Nanobody design against a Legionellales sulfurtransferase

The surface that the nanobody came to cover on this sulfurtransferase, from a Legionellales bacterium, was made up of short helical stretches and neighboring loops, with a mixture of charged and nonpolar side chains. All the complexes described here were modeled, and every binding outcome was a prediction rather than a measurement.

Target sequence: MIKEISSSEAYGILQESVDAVLIDVRTKMEYEYVGHPKDSIHIALKEPPEWKTFSSFVHDVSSLLKEKFPDVGDLPSIKIFLICRSGKRSSEAALLLEADGYKYLFNVYDGFEGDKNINGHRNLINGWRFSNLPWEQN

Starting nanobody: EVQLVESGGGLVQTGGSLRLSCTASGSISIFDIMGWYRQVPGTQYELVAGILSDGGTLYEDSVKGRFTISRDNAKNTLYLQMNSLKPEDTGMYYCAGYDFRLDTVSWGQGTQVTVSS

This is the structural model for those sequences.
């Protein structure tokens, strides 16, 4: 079951949980240049020019979890928070992980940059950055 | 849909310069991020340089100080000025525009850059 969660709620749970990870599934350019949640881990779902979901995505997540949580015998028990720009790519990522047996999946529905306002601008309504949650740029 | 067409590639000697152009069929102002990617056949694509709609730029470490990305919204064209070229800069260079509204990326066919020693 994939839970839809706000960036503020996700941050709260991440701060209080030991077996939890925030994975940013955006492109490298977005992660590094637009900025990203502090302490998030970057695993892109897809990249230009092909713009196709990487066949290695689920494997890369599993490898990350084994490295980060070497003492956890049941990787599906780990809480996985997925974030992208505004919730679409992270929803796809969550579905792929659910199909592989992961059980505690959270889609951060407002994303890093959030929804557009009436003038087509982001970061003015909702999202990780709008909510003043910790973030950084490279 | 906006189409992107790269040009300006070619053969150049080590230390030389090339200017790549990426001309769009429509307004490039629709792209929240534009960038140049490169690939040597059989390798992964790598980001070379990126530019935000507000003019902020990002460069891959190996090209920083040698390459300059710029955009001309009036001409709907993205540029990559490449100076002090090295053999390791050889590859196919792709222009990409990222439209966050549509959750899509537009890309070109690529232009070949070959740097001889």
């Amino acid at each position: 079951m994939i839970k839809e969660i706000s960036s503020s709620e996700a941050y709260g749970i991440l701060q209080e949980s030991v077996d939890a990870v925030l994975i940013d599934v955006r492109t490298k350019m977005e992660y590094e240049y637009v900025g990203h949640p502090k302490d998030s881990i970057h695993i892109a779902l897809k990249e230009p020019p092909e713009w196709k979901t990487f066949s290695s995505f689920v494997h890369d997540v599993s490898s990350l979890l084994k490295e980060k949580f070497p003492d956890v015998g049941d990787l599906p028990s780990i809480k996985i928070f997925l974030i992208c720009r505004s919730g679409k790519r992270s929803s796809e990522a969550a579905l792929l992980l659910e199909a592989d047996g992961y059980k505690y999946l959270f889609n951060v529905y407002d994303g890093f940059e959030g929804d557009k306002n009436i003038n087509g601008h982001r970061n003015l309504i909702n999202g990780w950055r709008f909510s003043n949650l910790p973030w950084e740029q490279n | 849909e906006v189409q992107l067409v790269e040009s300006g590639g070619g053969l150049v000697q080590t230390g030389g310069s090339l200017r790549l152009s990426c001309t769009a069929s429509g307004s490039i102002s629709i792209f929240d991020i534009m960038g140049w990617y490169r690939q040597v056949p059989g390798t992964q694509y790598e980001l070379v340089a990126g530019i935000l709609s507000d003019g902020g730029t990002l460069y891959e470490d190996s090209v920083k100080g040698r390459f300059t990305i710029s955009r001309d919204n009036a001409k709907n064209t993205l540029y990559l000025q490449m100076n002090s070229l090295k053999p390791e800069d050889t590859g196919m260079y792709y222009c990409a525009g990222y439209d966050f509204r549509l959750d899509t990326v537009s890309w070109g066919q690529g232009t070949q850059v070959t740097v001889s020693s």

Residues are numbered sequentially along each chain, not by an antibody scheme. Every edit was made in the binder, on the best design so far, called the parent sequence. The starting nanobody had no reliable modeled placement on the target.

The L52R and D103T mutant was predicted to show weaker binding than the parent sequence. It added a positive charge to CDR2 and removed a negative one from CDR3. Neither design settled on the target, so no contacts could explain the difference.

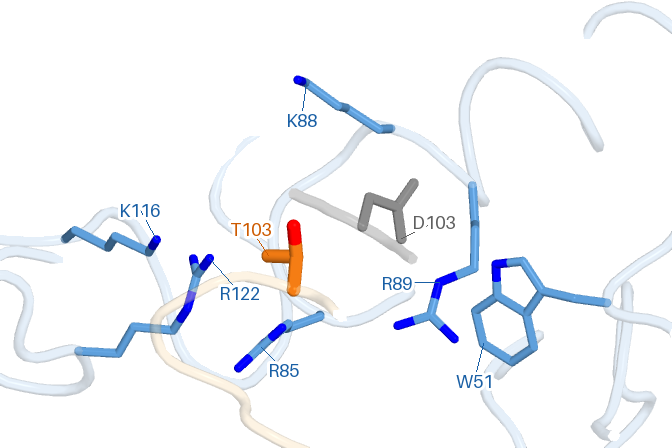
D103T near target W51, R85, K88 and R89, with the old side chain in gray, the new one in orange and target residues in blue. Only one of the repeated predictions is pictured each time, with dashes for its possible hydrogen bonds; the text counts only contacts that most of the models share.

Versus the parent sequence, G56F with R101Y was predicted to bind worse. Aromatic rings replaced a flexible CDR2 glycine and a CDR3 arginine, and the binder's position remained uncertain.

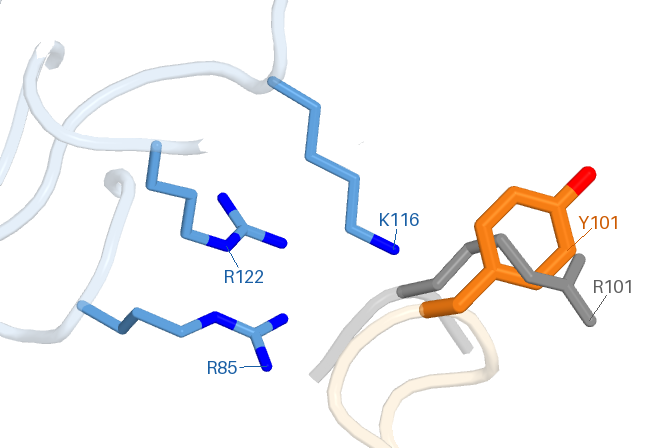
R101Y with target R85, K116 and R122.

Under I33F and L58T, predicted binding was about unchanged. A larger hydrophobic residue in CDR1 and a smaller, polar one in CDR2 still gave no dependable complex, and the parent sequence was retained.

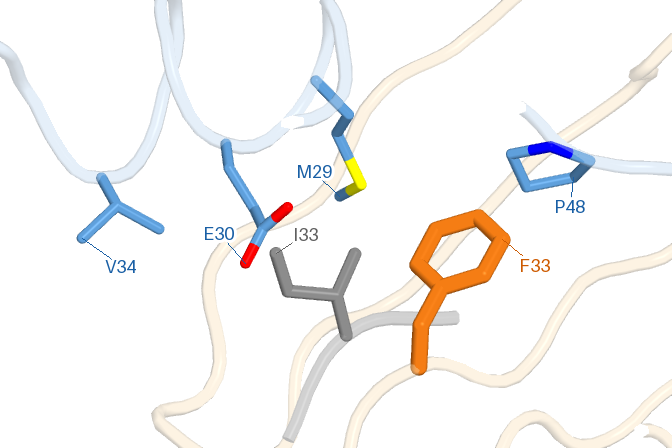
I33F with target M29, E30, V34 and P48.

The G50I and Y98F mutant was expected to bind more weakly than the parent sequence. It put a branched side chain on a CDR2 glycine and took the hydroxyl off a CDR3 tyrosine. Without a settled placement, the cause was unclear.

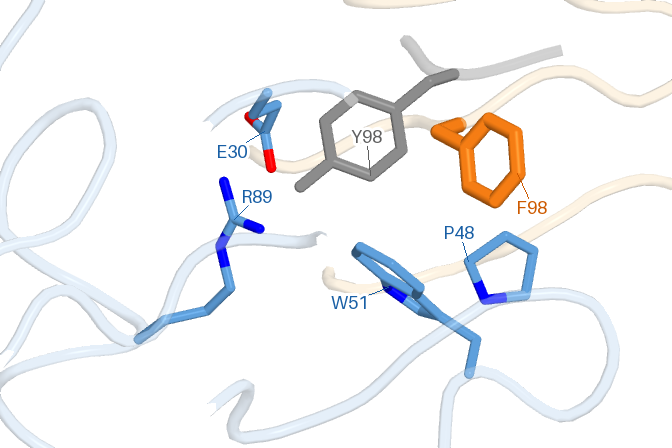
Y98F with target E30, P48, W51 and R89.

Relative to the parent sequence, D32G with T57D was computed to bind worse. The pair removed an acid from CDR1 and added one to CDR2, again leaving no trustworthy interface to inspect.

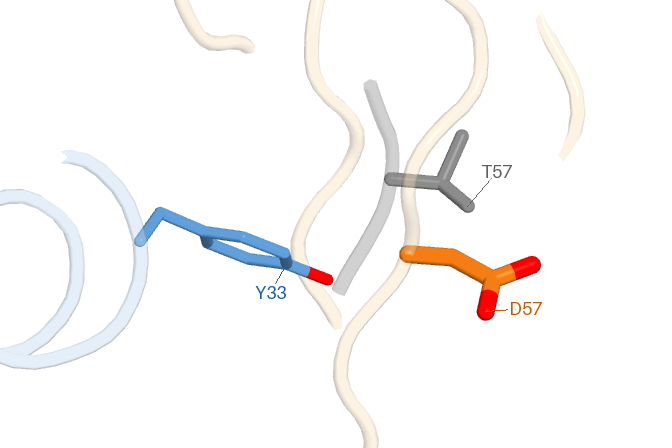
T57D with target Y33.

With G50R and R101V, modeled binding was worse. CDR2 gained an arginine while CDR3 traded one for a small hydrophobic residue, and the binder still found no definite site.

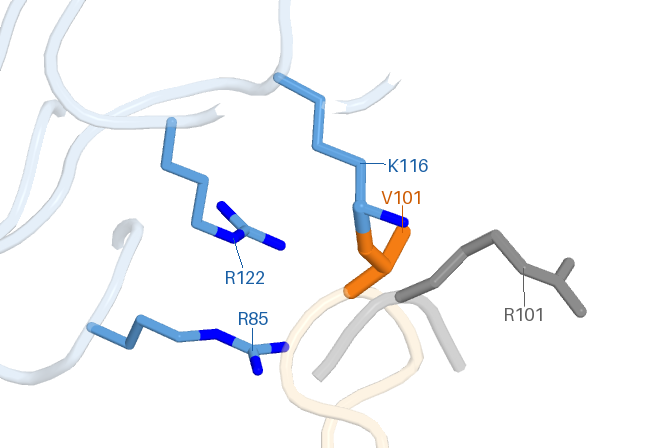
R101V with target R85, K116 and R122.

The I33T and D99E mutant was predicted to show weaker binding than the parent sequence. The edits made a CDR1 side chain more polar and lengthened a CDR3 acid, but the model was too uncertain to explain the loss.

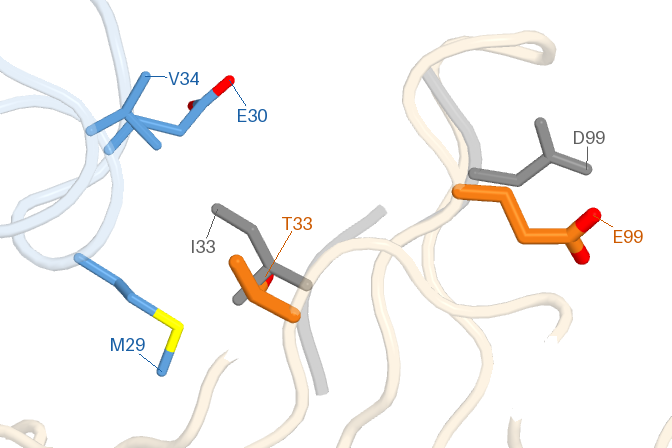
I33T and D99E with target M29, E30 and V34.

Versus the parent sequence, R101D with V105G was predicted to bind far better. The binder now had a well-defined position. In CDR3, D101 formed salt bridges with target R85, K116 and R122, along with a backbone hydrogen bond to target K88. That basic cluster would plausibly have repelled the old arginine and welcomed a small acid. G105, in the same loop, made no lasting contact, though it may have changed the loop's shape, so neither edit could take sole credit. Both were carried forward.

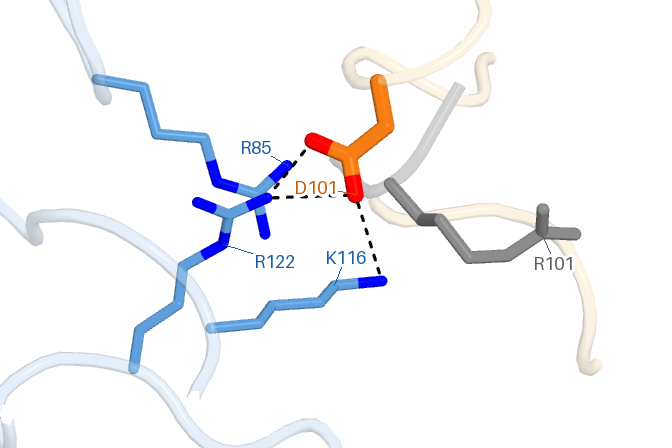
R101D with target R85, K116 and R122.

Under I33E and L52Q, predicted binding was better. In CDR1, the isoleucine had rested against target M29. The glutamate kept that contact and added a hydrogen bond to target T27, despite lying near the like-charged target E30. In CDR2, the leucine had packed against target Y33, whereas the longer glutamine reached both M29 and Y33. Either addition might have helped, and the pair entered the parent sequence.

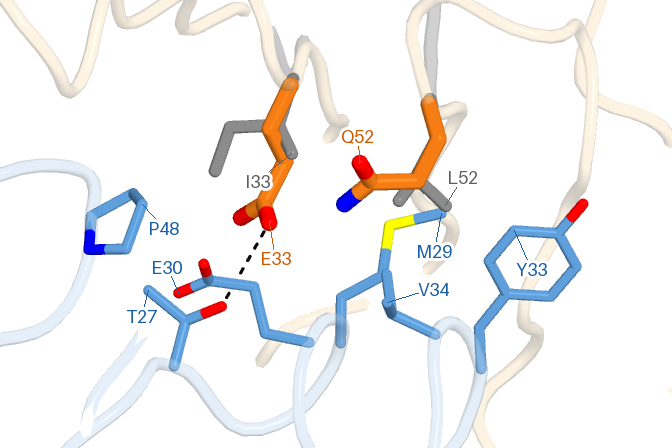
L52Q and I33E with target T27, M29, E30, Y33, V34 and P48.

The T57D and D103Y mutant was expected to show weaker binding than the parent sequence. Binder position 57 only grazed the target before and after. Binder D103 had made a salt bridge with target K46 and a hydrogen bond to target W51. The tyrosine instead hydrogen-bonded to target K46 and E92 and lay against K46 and R89. These contacts, and some extra packing elsewhere, apparently did not make up for the lost charge pair, although T57D may have shared the blame.

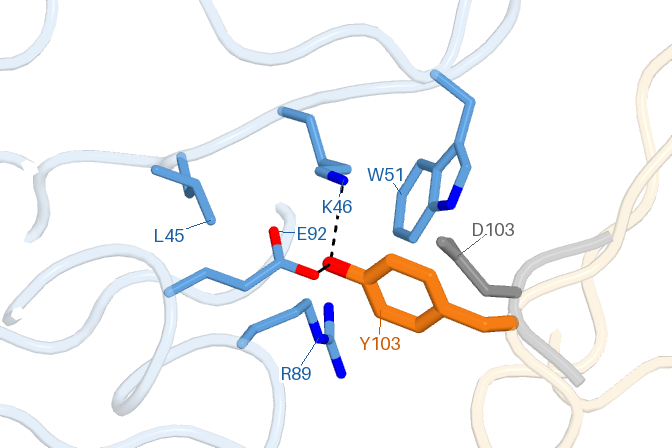
D103Y with target L45, K46, W51, R89 and E92.

Compared with the parent sequence, Q52M with Y98V was computed to bind better. Binder M52 covered target M29 and Y33 as the glutamine had, but with a nonpolar side chain that probably suited them better. In CDR3, Y98 had packed against target P48, P49 and W51 and hydrogen-bonded to the backbone of P49, while the valine kept only P48 and W51. Elsewhere, binder E33, L47 and F100 gained packing against target T27, M29 and R89, respectively. The smaller valine may have let the binder sit closer, but the same gains had appeared in the preceding mutant and could not alone explain the result. Both edits were kept.

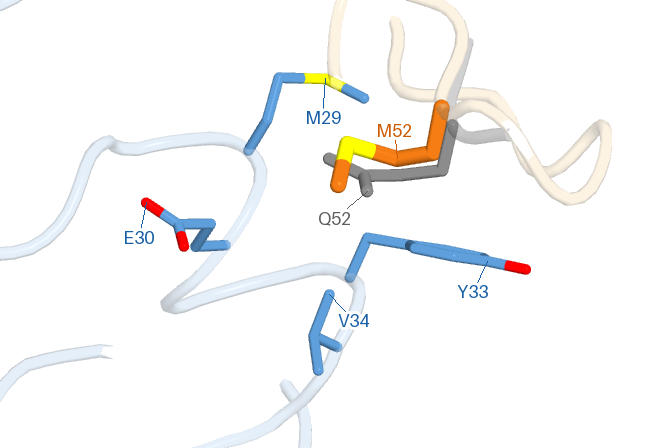
Q52M with target M29, E30, Y33 and V34.

With E33Y and G56I, modeled binding was far worse. The binder's new tyrosine lay against target M29 and P48 but gave up the glutamate's hydrogen bond and packing with target T27. Binder G56 had brushed target M29 and Y33, and the isoleucine held no stable contact. Binder M52 and D54 also lost their packing and hydrogen bond, respectively, with target Y33, and binder L47 left M29. Despite new contacts from binder L58, L102 and D103, the added bulk seemed to have unseated this side of the interface.

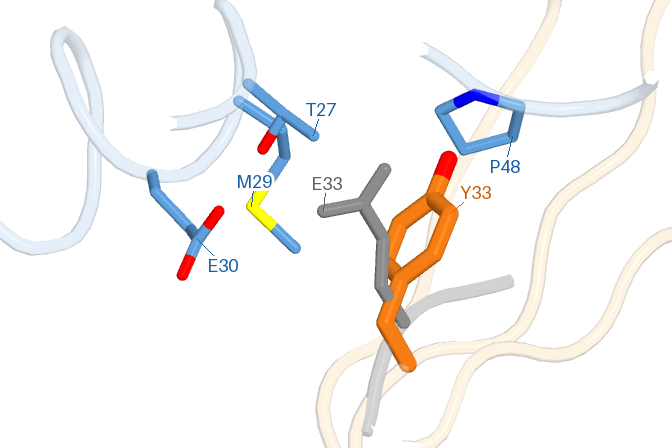
E33Y with target T27, M29, E30 and P48.

The V98Y and D101R mutant was predicted to show much weaker binding than the parent sequence. Both edits restored starting residues. Binder Y98 touched only target W51, losing the valine's contact with P48. Binder R101 lost the salt bridges to target R85, K116 and R122 and merely skimmed K116, while binder F100 came off target R89. A positive charge facing the basic cluster was the likeliest cause, though it was not tested alone.

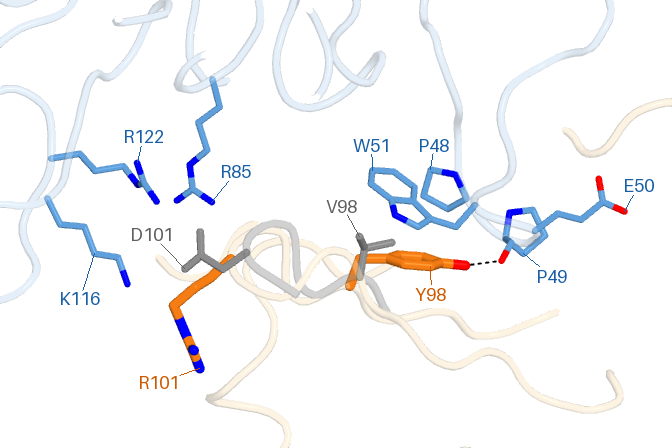
V98Y and D101R with target P48, P49, E50, W51, R85, K116 and R122.

Versus the parent sequence, G56S with D103Y was predicted to bind far worse. Binder S56 turned the glycine's glancing contact into a hydrogen bond and packing with target Y33. Binder Y103, however, only rested against target K88, giving up the salt bridge to K46 and the hydrogen bond to W51, and binder L58 left target E32. D103Y had now accompanied a loss with different partner edits, which suggested that the aspartate was worth keeping even close to target E92.

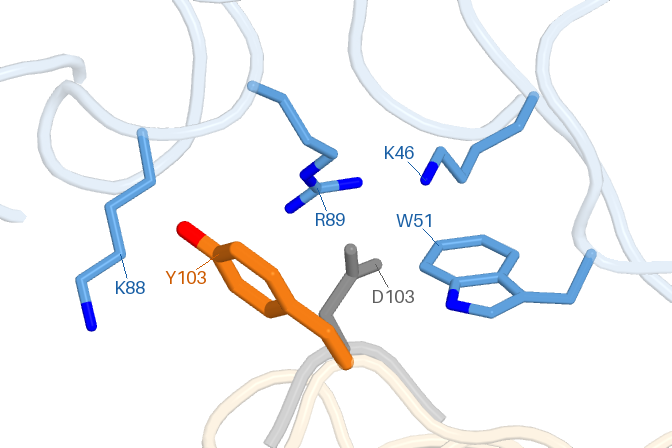
D103Y with target K46, W51, K88 and R89.

Under F100Y and D101N, predicted binding was essentially unaffected. Binder Y100 kept the phenylalanine's packing against target E30, W51, R85 and R89, losing only T27. Binder N101 gave up the salt bridges and only lightly touched target R85 and K88. The contacts did not explain why this cost so little. Either the tyrosine compensated, or a small polar residue at 101 was enough without the charge. The parent sequence stayed as it was.

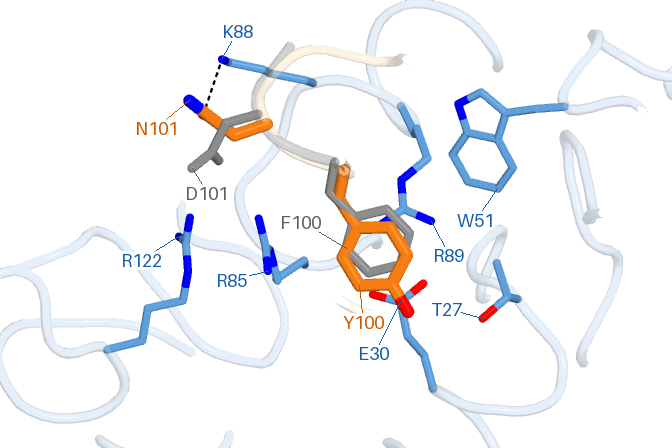
F100Y and D101N with target T27, E30, W51, R85, K88, R89 and R122.

The D54Y and F100E mutant was expected to bind more weakly than the parent sequence. In CDR2, Y54 still packed against target Y33 but lost the aspartate's hydrogen bond to it. Binder E100 gained salt bridges with target R85 and R89, yet lost the ring's packing against T27, E30 and W51 and brought its charge close to E30. This site seemed to prefer an aromatic ring over an acid, although D54Y may also have contributed.

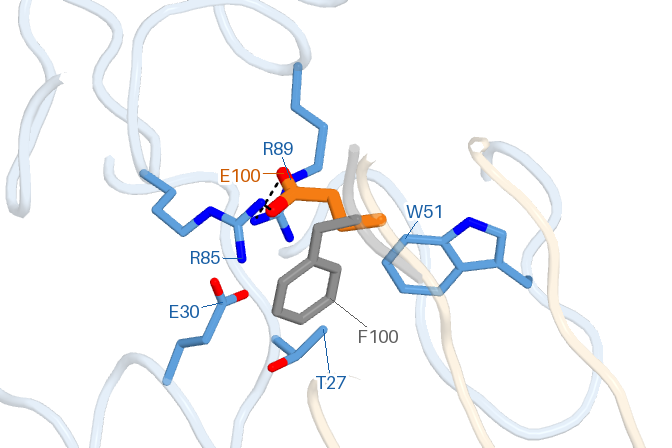
F100E with target T27, E30, W51, R85 and R89.

Against the parent sequence, G50D with G105I was computed to bind far worse. Both binder glycines had made only faint contact. D50 now pressed on target M29, and I105 on target P48, P49 and W51. Binder G56 gained a backbone hydrogen bond to target Y33, but binder E33 lost its packing against target T27 and framework Y45 came away from target E50. An acid beside a methionine, or bulk where the loop needed room, could have outweighed the new contacts.

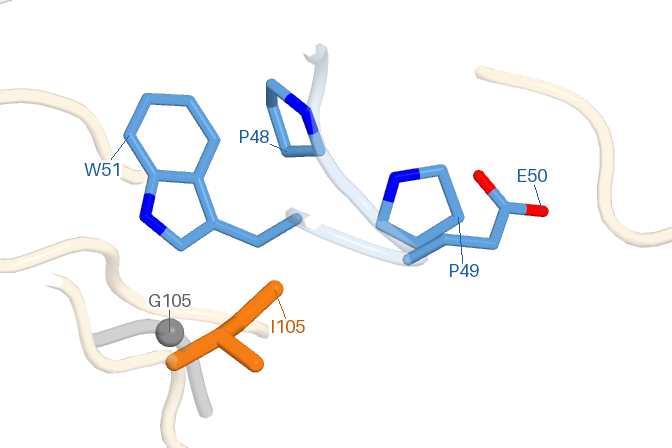
G105I with target P48, P49, E50 and W51.

The best design overall carried I33E, L52M, Y98V, R101D and V105G. It was predicted to bind far better than the starting nanobody, with a confidently modeled interface.

Final nanobody: EVQLVESGGGLVQTGGSLRLSCTASGSISIFDEMGWYRQVPGTQYELVAGIMSDGGTLYEDSVKGRFTISRDNAKNTLYLQMNSLKPEDTGMYYCAGVDFDLDTGSWGQGTQVTVSS

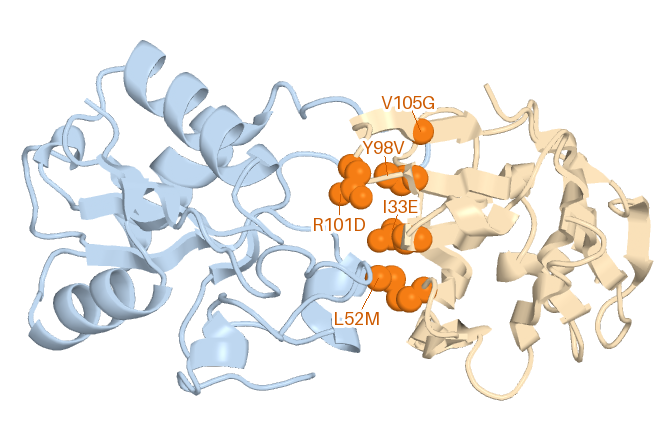
The whole final complex, with the target in pale blue, the binder in pale orange and side chains that differ from the start as orange spheres.

At the target's basic cluster of R85, K116 and R122, the predictions favored a small acid at binder 101, with binder D32 also pairing with R85. Asparagine at 101 was tolerated alongside F100Y, but arginine is best avoided. They favored an aromatic ring at binder 100, against target W51, R85 and R89, and an aspartate at binder 103 for target K46 and W51.

Around target T27, M29 and Y33, the favored binder residues were a hydrogen-bonding glutamate at 33, a flexible, nonpolar methionine at 52 and a hydrogen-bonding aspartate at 54, supported by L47 and L58. Along the target loop from P48 to W51, the predictions favored a compact valine at binder 98, with packing from A96 and from framework Y37, Y45 and W107, none of which was varied.

The models also favored leaving glycine at binder 50, 56 and 105, and avoiding tyrosine at 33, 54 and 103, even where a larger side chain offered new contacts. Because every mutant carried a pair of edits, these preferences remain inferences from combinations.